Student: The target is a DUF7344 domain-containing protein from Halobacteria: MAEPPSVDERYRLLASQRRRLVLEHLAGRANPVDLTALASAIATREQNHDTGHECVGHVAISLHHVHLPMLSQFGLLEYDAGATRIGSCPSRADARALTAL

The starting nanobody is: QVQLQESGGGLVQAGGSLRLSCTTSGFTLNTFPDSWFRQAPGEEREFVGAINTFLEKIDYADSVKGRFTISRDNAKNTFYLQMNSLKTEDTAVYYCAKKLIFELSRRPGDYSYWGQGTQVTVSS

The two are predicted to dock like this:
Amino acid sequence: MAEPPSVDERYRLLASQRRRLVLEHLAGRANPVDLTALASAIATREQNHDTGHECVGHVAISLHHVHLPMLSQFGLLEYDAGATRIGSCPSRADARALTAL
Amino acid sequence: QVQLQESGGGLVQAGGSLRLSCTTSGFTLNTFPDSWFRQAPGEEREFVGAINTFLEKIDYADSVKGRFTISRDNAKNTFYLQMNSLKTEDTAVYYCAKKLIFELSRRPGDYSYWGQGTQVTVSS
Repeated sequence: MAEPPSVDERYRLLASQRRRLVLEHLAGRANPVDLTALASAIATREQNHDTGHECVGHVAISLHHVHLPMLSQFGLLEYDAGATRIGSCPSRADARALTAL
Repeated sequence: QVQLQESGGGLVQAGGSLRLSCTTSGFTLNTFPDSWFRQAPGEEREFVGAINTFLEKIDYADSVKGRFTISRDNAKNTFYLQMNSLKTEDTAVYYCAKKLIFELSRRPGDYSYWGQGTQVTVSS
């Protein structure tokens, strides 16, 4: 049984601009996205923010080996590494909804 | 493309309760703030509250703290505003809003996605 990630781990997950851009890109999309299309979109967004100039290939390598597995581990997306495709995570009830103090 | 739709507004007597819903379409995550604003006639949009359930952060305007609660149902891509102990001052059009930057904000200008609004009228 896996322990749920700590709040600190969640903050560290979101500290990466590349991971934040991935989540932003996938917001509002219902269909699977392939790795090459995602990497191209991220490379473009990084250039538009003047925060990165890596080629699409380098972006794809880091997404495949680092960022997509991390995001999948936290349940924020589903990554099929064999097919290099990204899908939405199935919806689940949030048992830890916050309440007012 | 993120689209938001409020529902649940209506007429209620002072002291009563009402629950607003905001349904989001498309792939949305609890990693982005879920926020409520309101606007009374002739007034600017006023912050009501915001929550980021992934980061366990919450902020409420002083005027509603202790009376209003924001919550989220990730399975339905829906978040809520539970309004208790309603006052006539709470009469307004209520808007849900989202931004795709993770930090909470009280400023309407920081939000890119808005619902159409739902009227809440609190009678004395």

Tutor: Every structure and outcome here reflects a model's prediction, not a laboratory measurement.

Student: Numbering each chain sequentially, how does the binder's Leu29Val fare in CDR1?

Tutor: It ranks higher and becomes the template, the design that further substitutions build on. Leucine rests against target Leu23 and Leu76, whereas valine only grazes Leu76. A smaller side chain may let the loop settle better, though the contacts alone don't explain the gain.

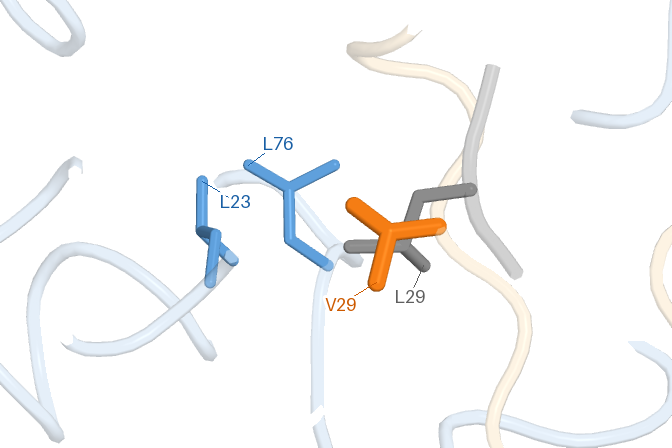
Leu29Val, with the old side chain gray, the new one orange, and target Leu23 and Leu76 blue. These views use one predicted model apiece and draw its polar contacts as dashes; a bond that most other predictions lack is treated as absent in the text.

Student: What about nearby Thr31Ile?

Tutor: That underperforms in silico. Both side chains meet target Leu23 and Leu76, but the binder shifts. Its Phe102 gains target Leu23, while its Phe27 loses Leu26 and Ser88 and its Tyr60 loses Ala100.

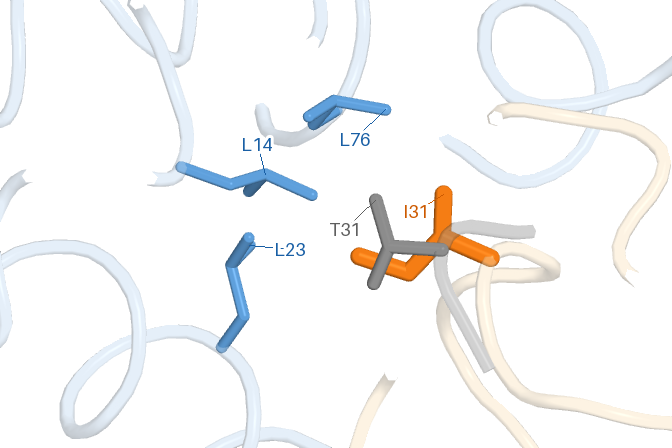
Thr31Ile beside target Leu14, Leu23 and Leu76.

Student: And Thr31Tyr/Thr53Ile/Lys57Met, spanning CDR1 and CDR2?

Tutor: It ranks far lower, with no reliable placement on the target. In the template, Thr31 touches target Leu23 and Leu76, Thr53 meets Leu98, and Lys57 brushes Tyr11 and Leu98. Enlarging both threonines may crowd the interface, but no single substitution can be blamed.

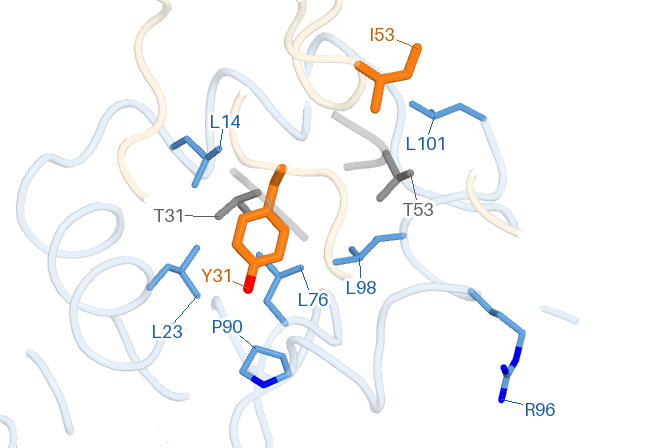
Thr31Tyr/Thr53Ile among target residues including Leu23, Leu76 and Leu98.

Student: What does Pro33Ala do in CDR1?

Tutor: It is predicted to diminish binding. Neither residue keeps steady contact with the target, yet the binder moves and its Tyr60 leaves target Ala100. Proline restricts the backbone, so it may support the loop's shape.

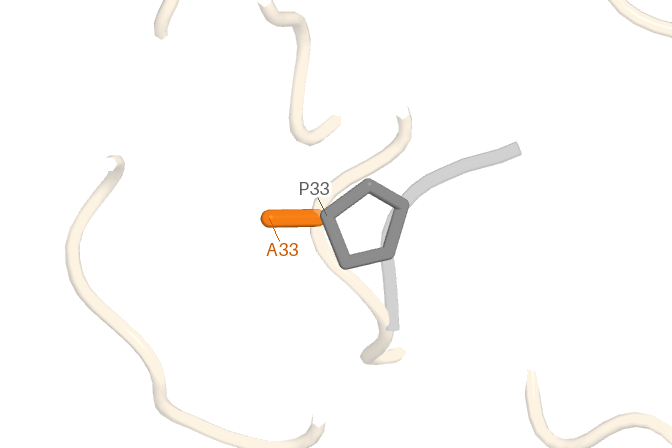
Pro33Ala, with no target residue near enough to draw.

Student: How about Thr53Gly/Phe54Gln/Ile58Val in CDR2?

Tutor: By the model, it is far less likely to bind, and no dependable arrangement emerges. The template's Phe54 lies against target Arg10, Leu13, Leu14 and Leu76, while its Thr53 and Ile58 meet Leu98. All three substitutions remove nonpolar surface, which plausibly matters against so many leucines.

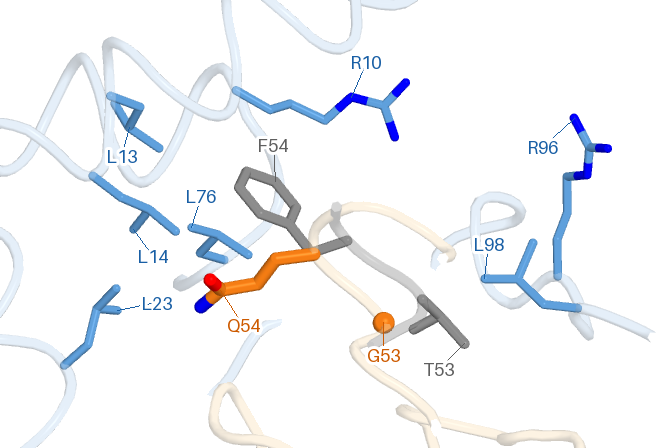
Phe54Gln/Thr53Gly overlaid on the template's pose, near target Arg10, Leu14, Leu76 and Leu98.

Student: And Phe54Pro alone?

Tutor: It ranks far lower, with its position on the target uncertain. Phe54 supplies both an aromatic ring and a backbone hydrogen bond to target Arg10. Proline cannot fill the same space and may distort that backbone.

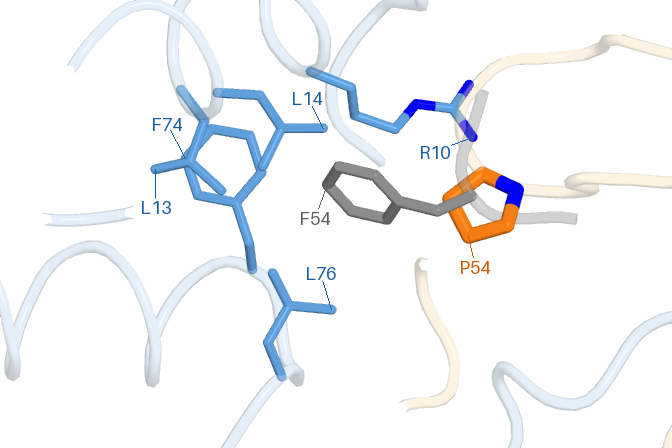
Phe54Pro overlaid on the template's pose, with target Arg10, Leu13, Leu14, Phe74 and Leu76.

Student: Back in CDR1, what happens with Phe27Arg?

Tutor: It is predicted to destabilize the complex greatly, leaving no convincing fit. Phe27 nestles against target Leu26, Ala27, Leu77 and Ser88. That mostly nonpolar patch probably suits a flat ring better than a flexible, charged chain.

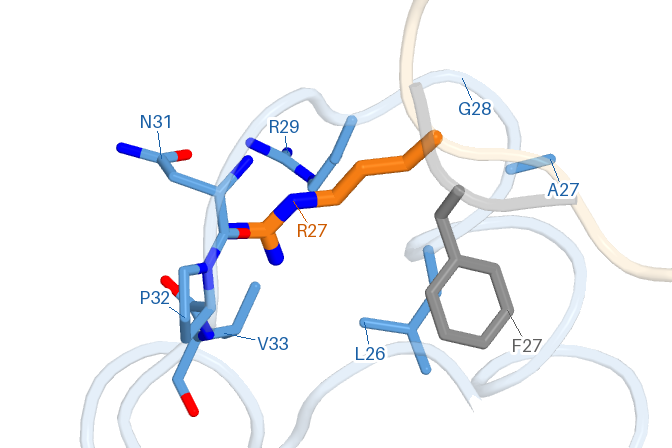
Phe27Arg superimposed on the template's pose, near target Leu26, Ala27, Gly28 and Arg29.

Student: What of Phe27Leu/Asn52Asp/Leu55Gln?

Tutor: This trial underperforms badly in silico and cannot be placed reliably. Besides removing the ring, it changes two CDR2 residues: Asn52, which skims target Leu98, and Leu55, which meets target Arg10, Tyr11 and Leu14. Added charge and polarity could both hurt, but their effects aren't separated.

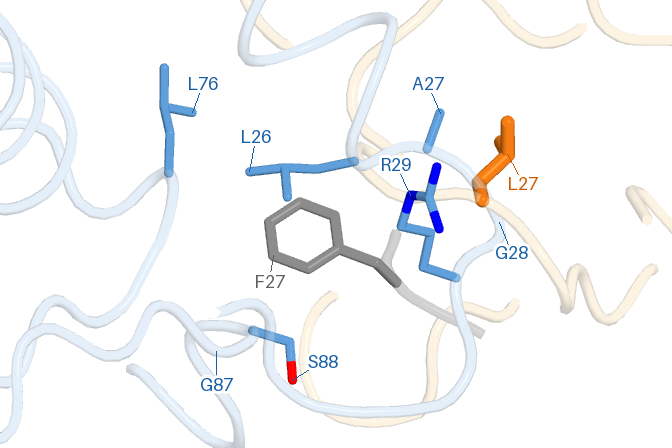
Phe27Leu overlaid on the template's pose, near target Leu26, Ala27 and Ser88.

Student: And Phe27Ile?

Tutor: It ranks lower. Isoleucine holds none of the ring's contacts steadily, although binder Thr28 picks up target Ser88. Being hydrophobic seems insufficient here without phenylalanine's reach and shape.

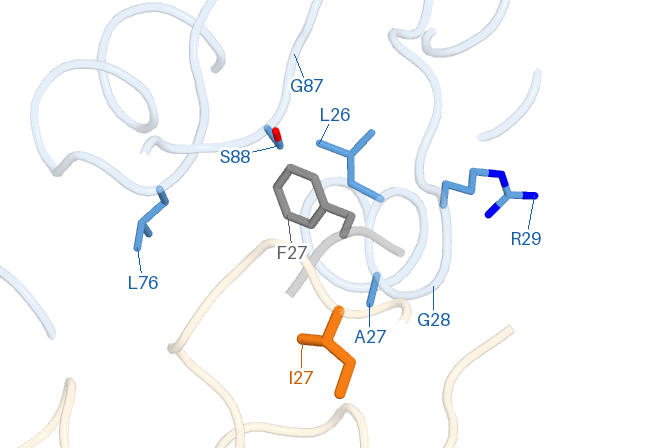
Phe27Ile near target Leu26, Ala27, Gly87 and Ser88.

Student: How does Leu55Met do in CDR2?

Tutor: The model finds it less likely to bind. Methionine keeps target Tyr11 and Leu14 but loses Arg10, suggesting that branched leucine fills this spot better.

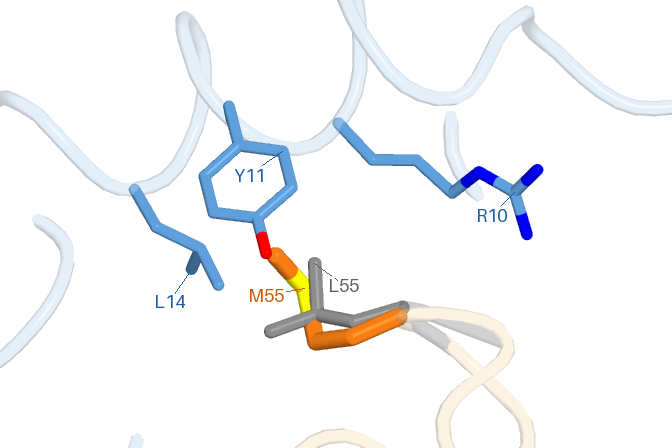
Leu55Met beside target Arg10, Tyr11 and Leu14.

Student: What about Thr53Ala in the same loop?

Tutor: It is predicted to boost binding, so it joins Val29 in the template. Threonine presses against target Leu98, while alanine only brushes Arg10 and Leu98. Its own contacts don't explain the gain, though less bulk might give neighboring residues room to settle.

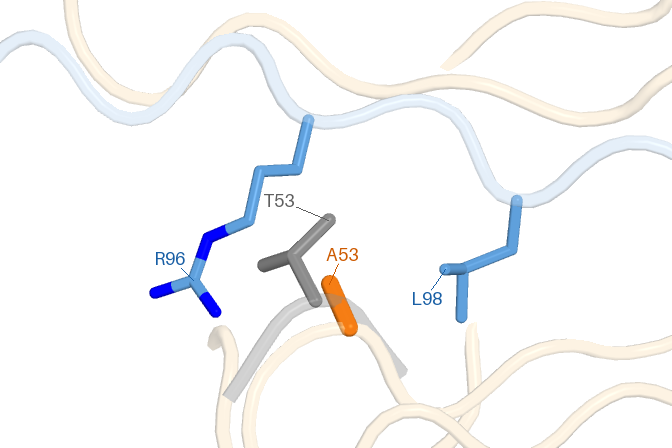
Thr53Ala near target Arg96 and Leu98.

Student: And Phe27Tyr/Ile51Asn/Phe54Gly, across CDR1 and CDR2?

Tutor: That ranks far lower, without a trustworthy bound structure. In this template, Phe27 spreads over target Leu26, Ala27, Arg29, Leu77, Gly87 and Ser88, Ile51 meets Leu98, and Phe54 also reaches Phe74. Making two of these side chains more polar and deleting the third probably undermines several patches together.

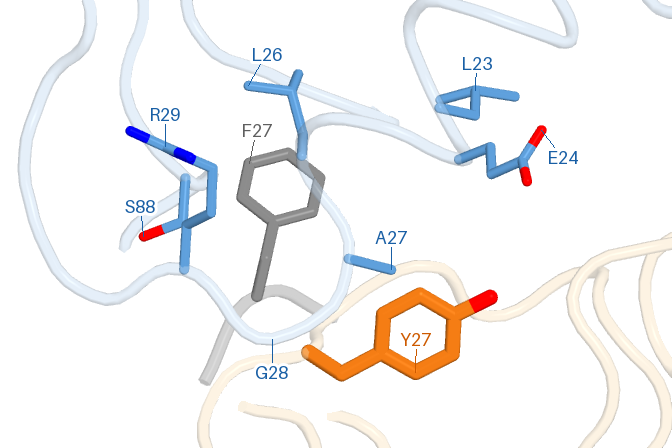
Phe27Tyr superimposed on the template's pose, near target Leu26, Ala27, Arg29 and Ser88.

Student: How does Thr31Ile fare on this template?

Tutor: It underperforms by a wide margin in silico. Target Leu23 and Leu76 stay in contact, but the binder shifts again. Its Phe32 gains target Ala27 as its Val2 loses it, and its Phe27 gives up Leu77 and a backbone hydrogen bond with Arg29. Extra bulk at position 31 seems to disturb contacts elsewhere.

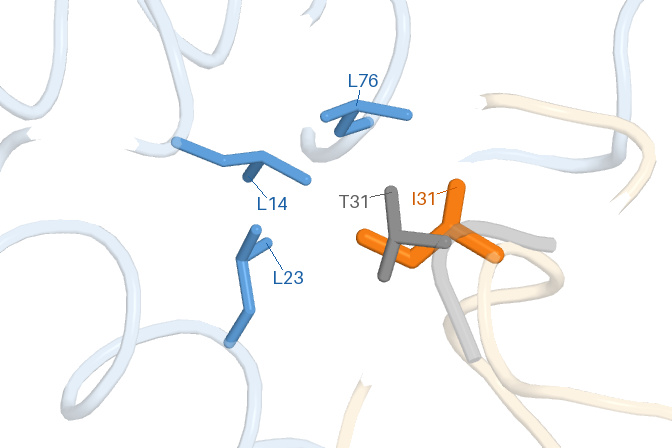
Thr31Ile with target Leu14, Leu23 and Leu76.

Student: What does Phe27Leu do by itself?

Tutor: It is predicted to diminish binding sharply. Of the ring's partners on the target, leucine keeps only Ser88, and binder Leu100 also loses target Glu24. Like isoleucine, it appears too small to span the patch.

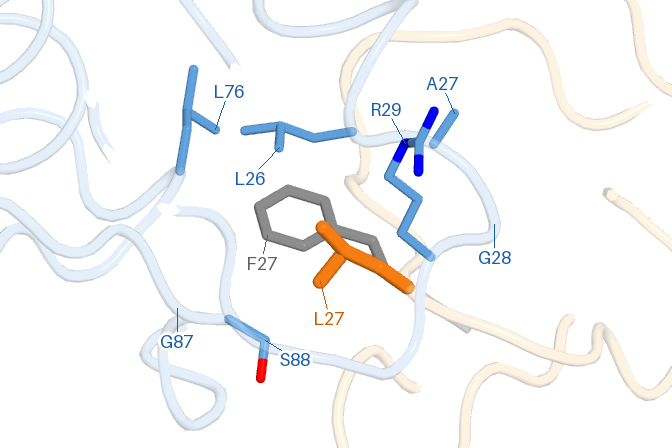
Phe27Leu near target Leu26, Arg29, Gly87 and Ser88.

Student: And Ala53Thr/Glu56Gly/Glu103Gly, in CDR2 and CDR3?

Tutor: It ranks far lower, and its placement is unreliable. The template's Glu56 touches target Val7 and forms a salt bridge with Arg10, whereas Ala53 makes only glancing contact and Glu103 none that lasts. Losing the charge pair is a plausible cause, but two new glycines might also loosen the loops.

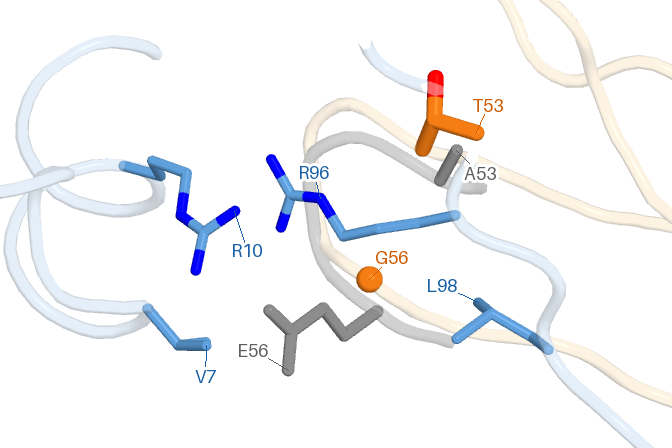
Glu56Gly/Ala53Thr overlaid on the template's pose, with target Val7, Arg10, Arg96 and Leu98.

Student: What happens with Phe32Tyr in CDR1?

Tutor: Binding becomes far less likely, by the model, with no clear docking position. Phe32 lies against target Leu23 and Glu24. Tyrosine adds just a hydroxyl, which may lack either room or a hydrogen-bond partner.

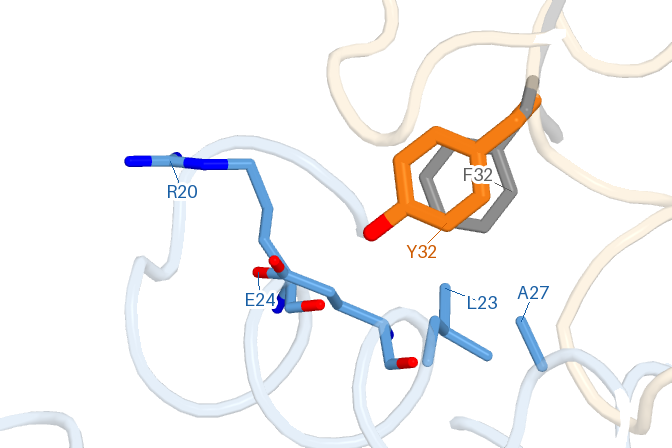
Phe32Tyr superimposed on the template's pose, with target Arg20, Leu23, Glu24 and Ala27.

Student: How about Ala53Thr/Ile101Gln/Gly109Ser, in CDR2 and CDR3?

Tutor: It outperforms the template in silico and replaces it. The restored Thr53 grazes target Arg10 and Leu98 as alanine does, positions 101 and 109 make no steady contact before or after, and binder Lys57 loses target Tyr11. These contacts don't account for the gain, and no substitution earns the credit alone.

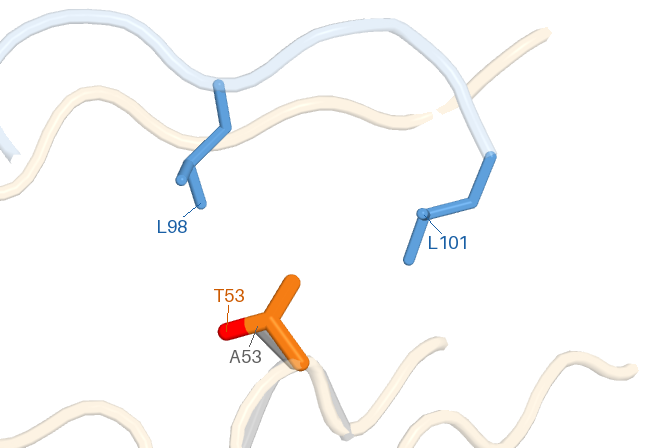
Ala53Thr near target Leu98 and Leu101.

Student: And Gly26Val/Val29Ile/Phe102Leu, in CDR1 and CDR3?

Tutor: It is predicted to destabilize the complex severely. Val26 meets target Gly28 more firmly than glycine does, Ile29 merely skims Leu23 and Leu76 where valine rests on Leu76, and Leu102 keeps Leu14 and Arg20. Binder Glu56 gains target Leu101, but binder Val2 loses Ala27, and Phe27 loses its backbone hydrogen bonds with target Gly28 and Arg29. That suggests CDR1 is pushed out of alignment.

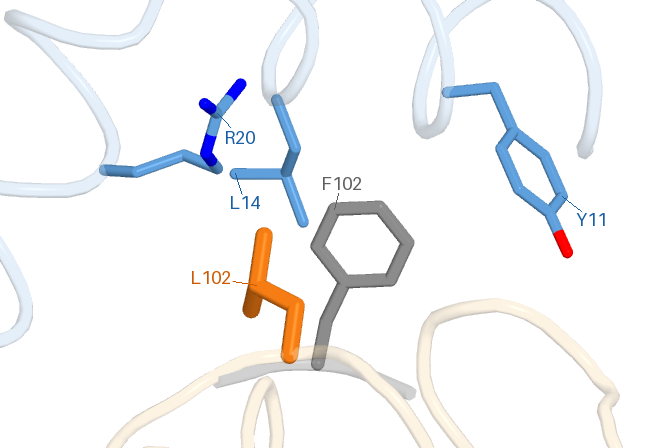
Phe102Leu beside target Tyr11, Leu14 and Arg20.

Student: Which design is best overall?

Tutor: The one carrying Leu29Val/Ile101Gln/Gly109Ser, which ranks far higher than the start: QVQLQESGGGLVQAGGSLRLSCTTSGFTVNTFPDSWFRQAPGEEREFVGAINTFLEKIDYADSVKGRFTISRDNAKNTFYLQMNSLKTEDTAVYYCAKKLQFELSRRPSDYSYWGQGTQVTVSS

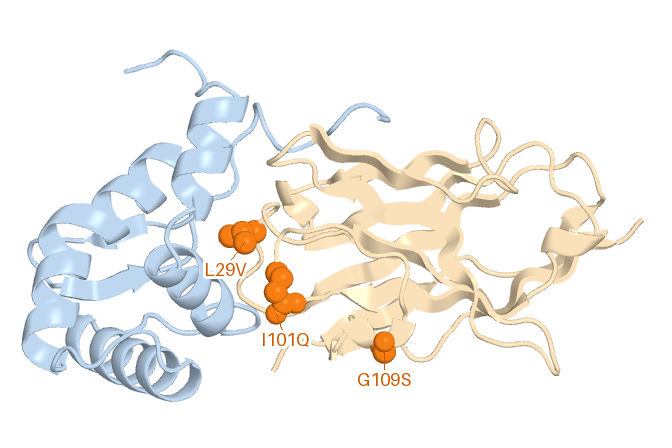
The final complex, with the target pale blue, the binder pale orange, and side chains that differ from the start as orange spheres.

Student: What does this target want from a binder?

Tutor: The predictions favor two phenylalanine anchors. Binder Phe27 covers the patch around target Leu26, Leu77 and Ser88, with backbone hydrogen bonds to Gly28 and Arg29. Binder Phe54 sits among target Arg10, Leu13, Leu14, Phe74 and Leu76. Around these, they favor Phe32 against target Leu23, branched Leu55 against Arg10, Tyr11 and Leu14, and probably acidic Glu56 paired with Arg10.

They also favor compact residues in CDR1, namely Val29 and Thr31, along with rigid Pro33. Polar Gln101 and Ser109 are accommodated without steady target contact. They disfavor aliphatic or charged replacements for Phe27, extra bulk at position 31, a hydroxyl on the ring at 32, and proline at 54.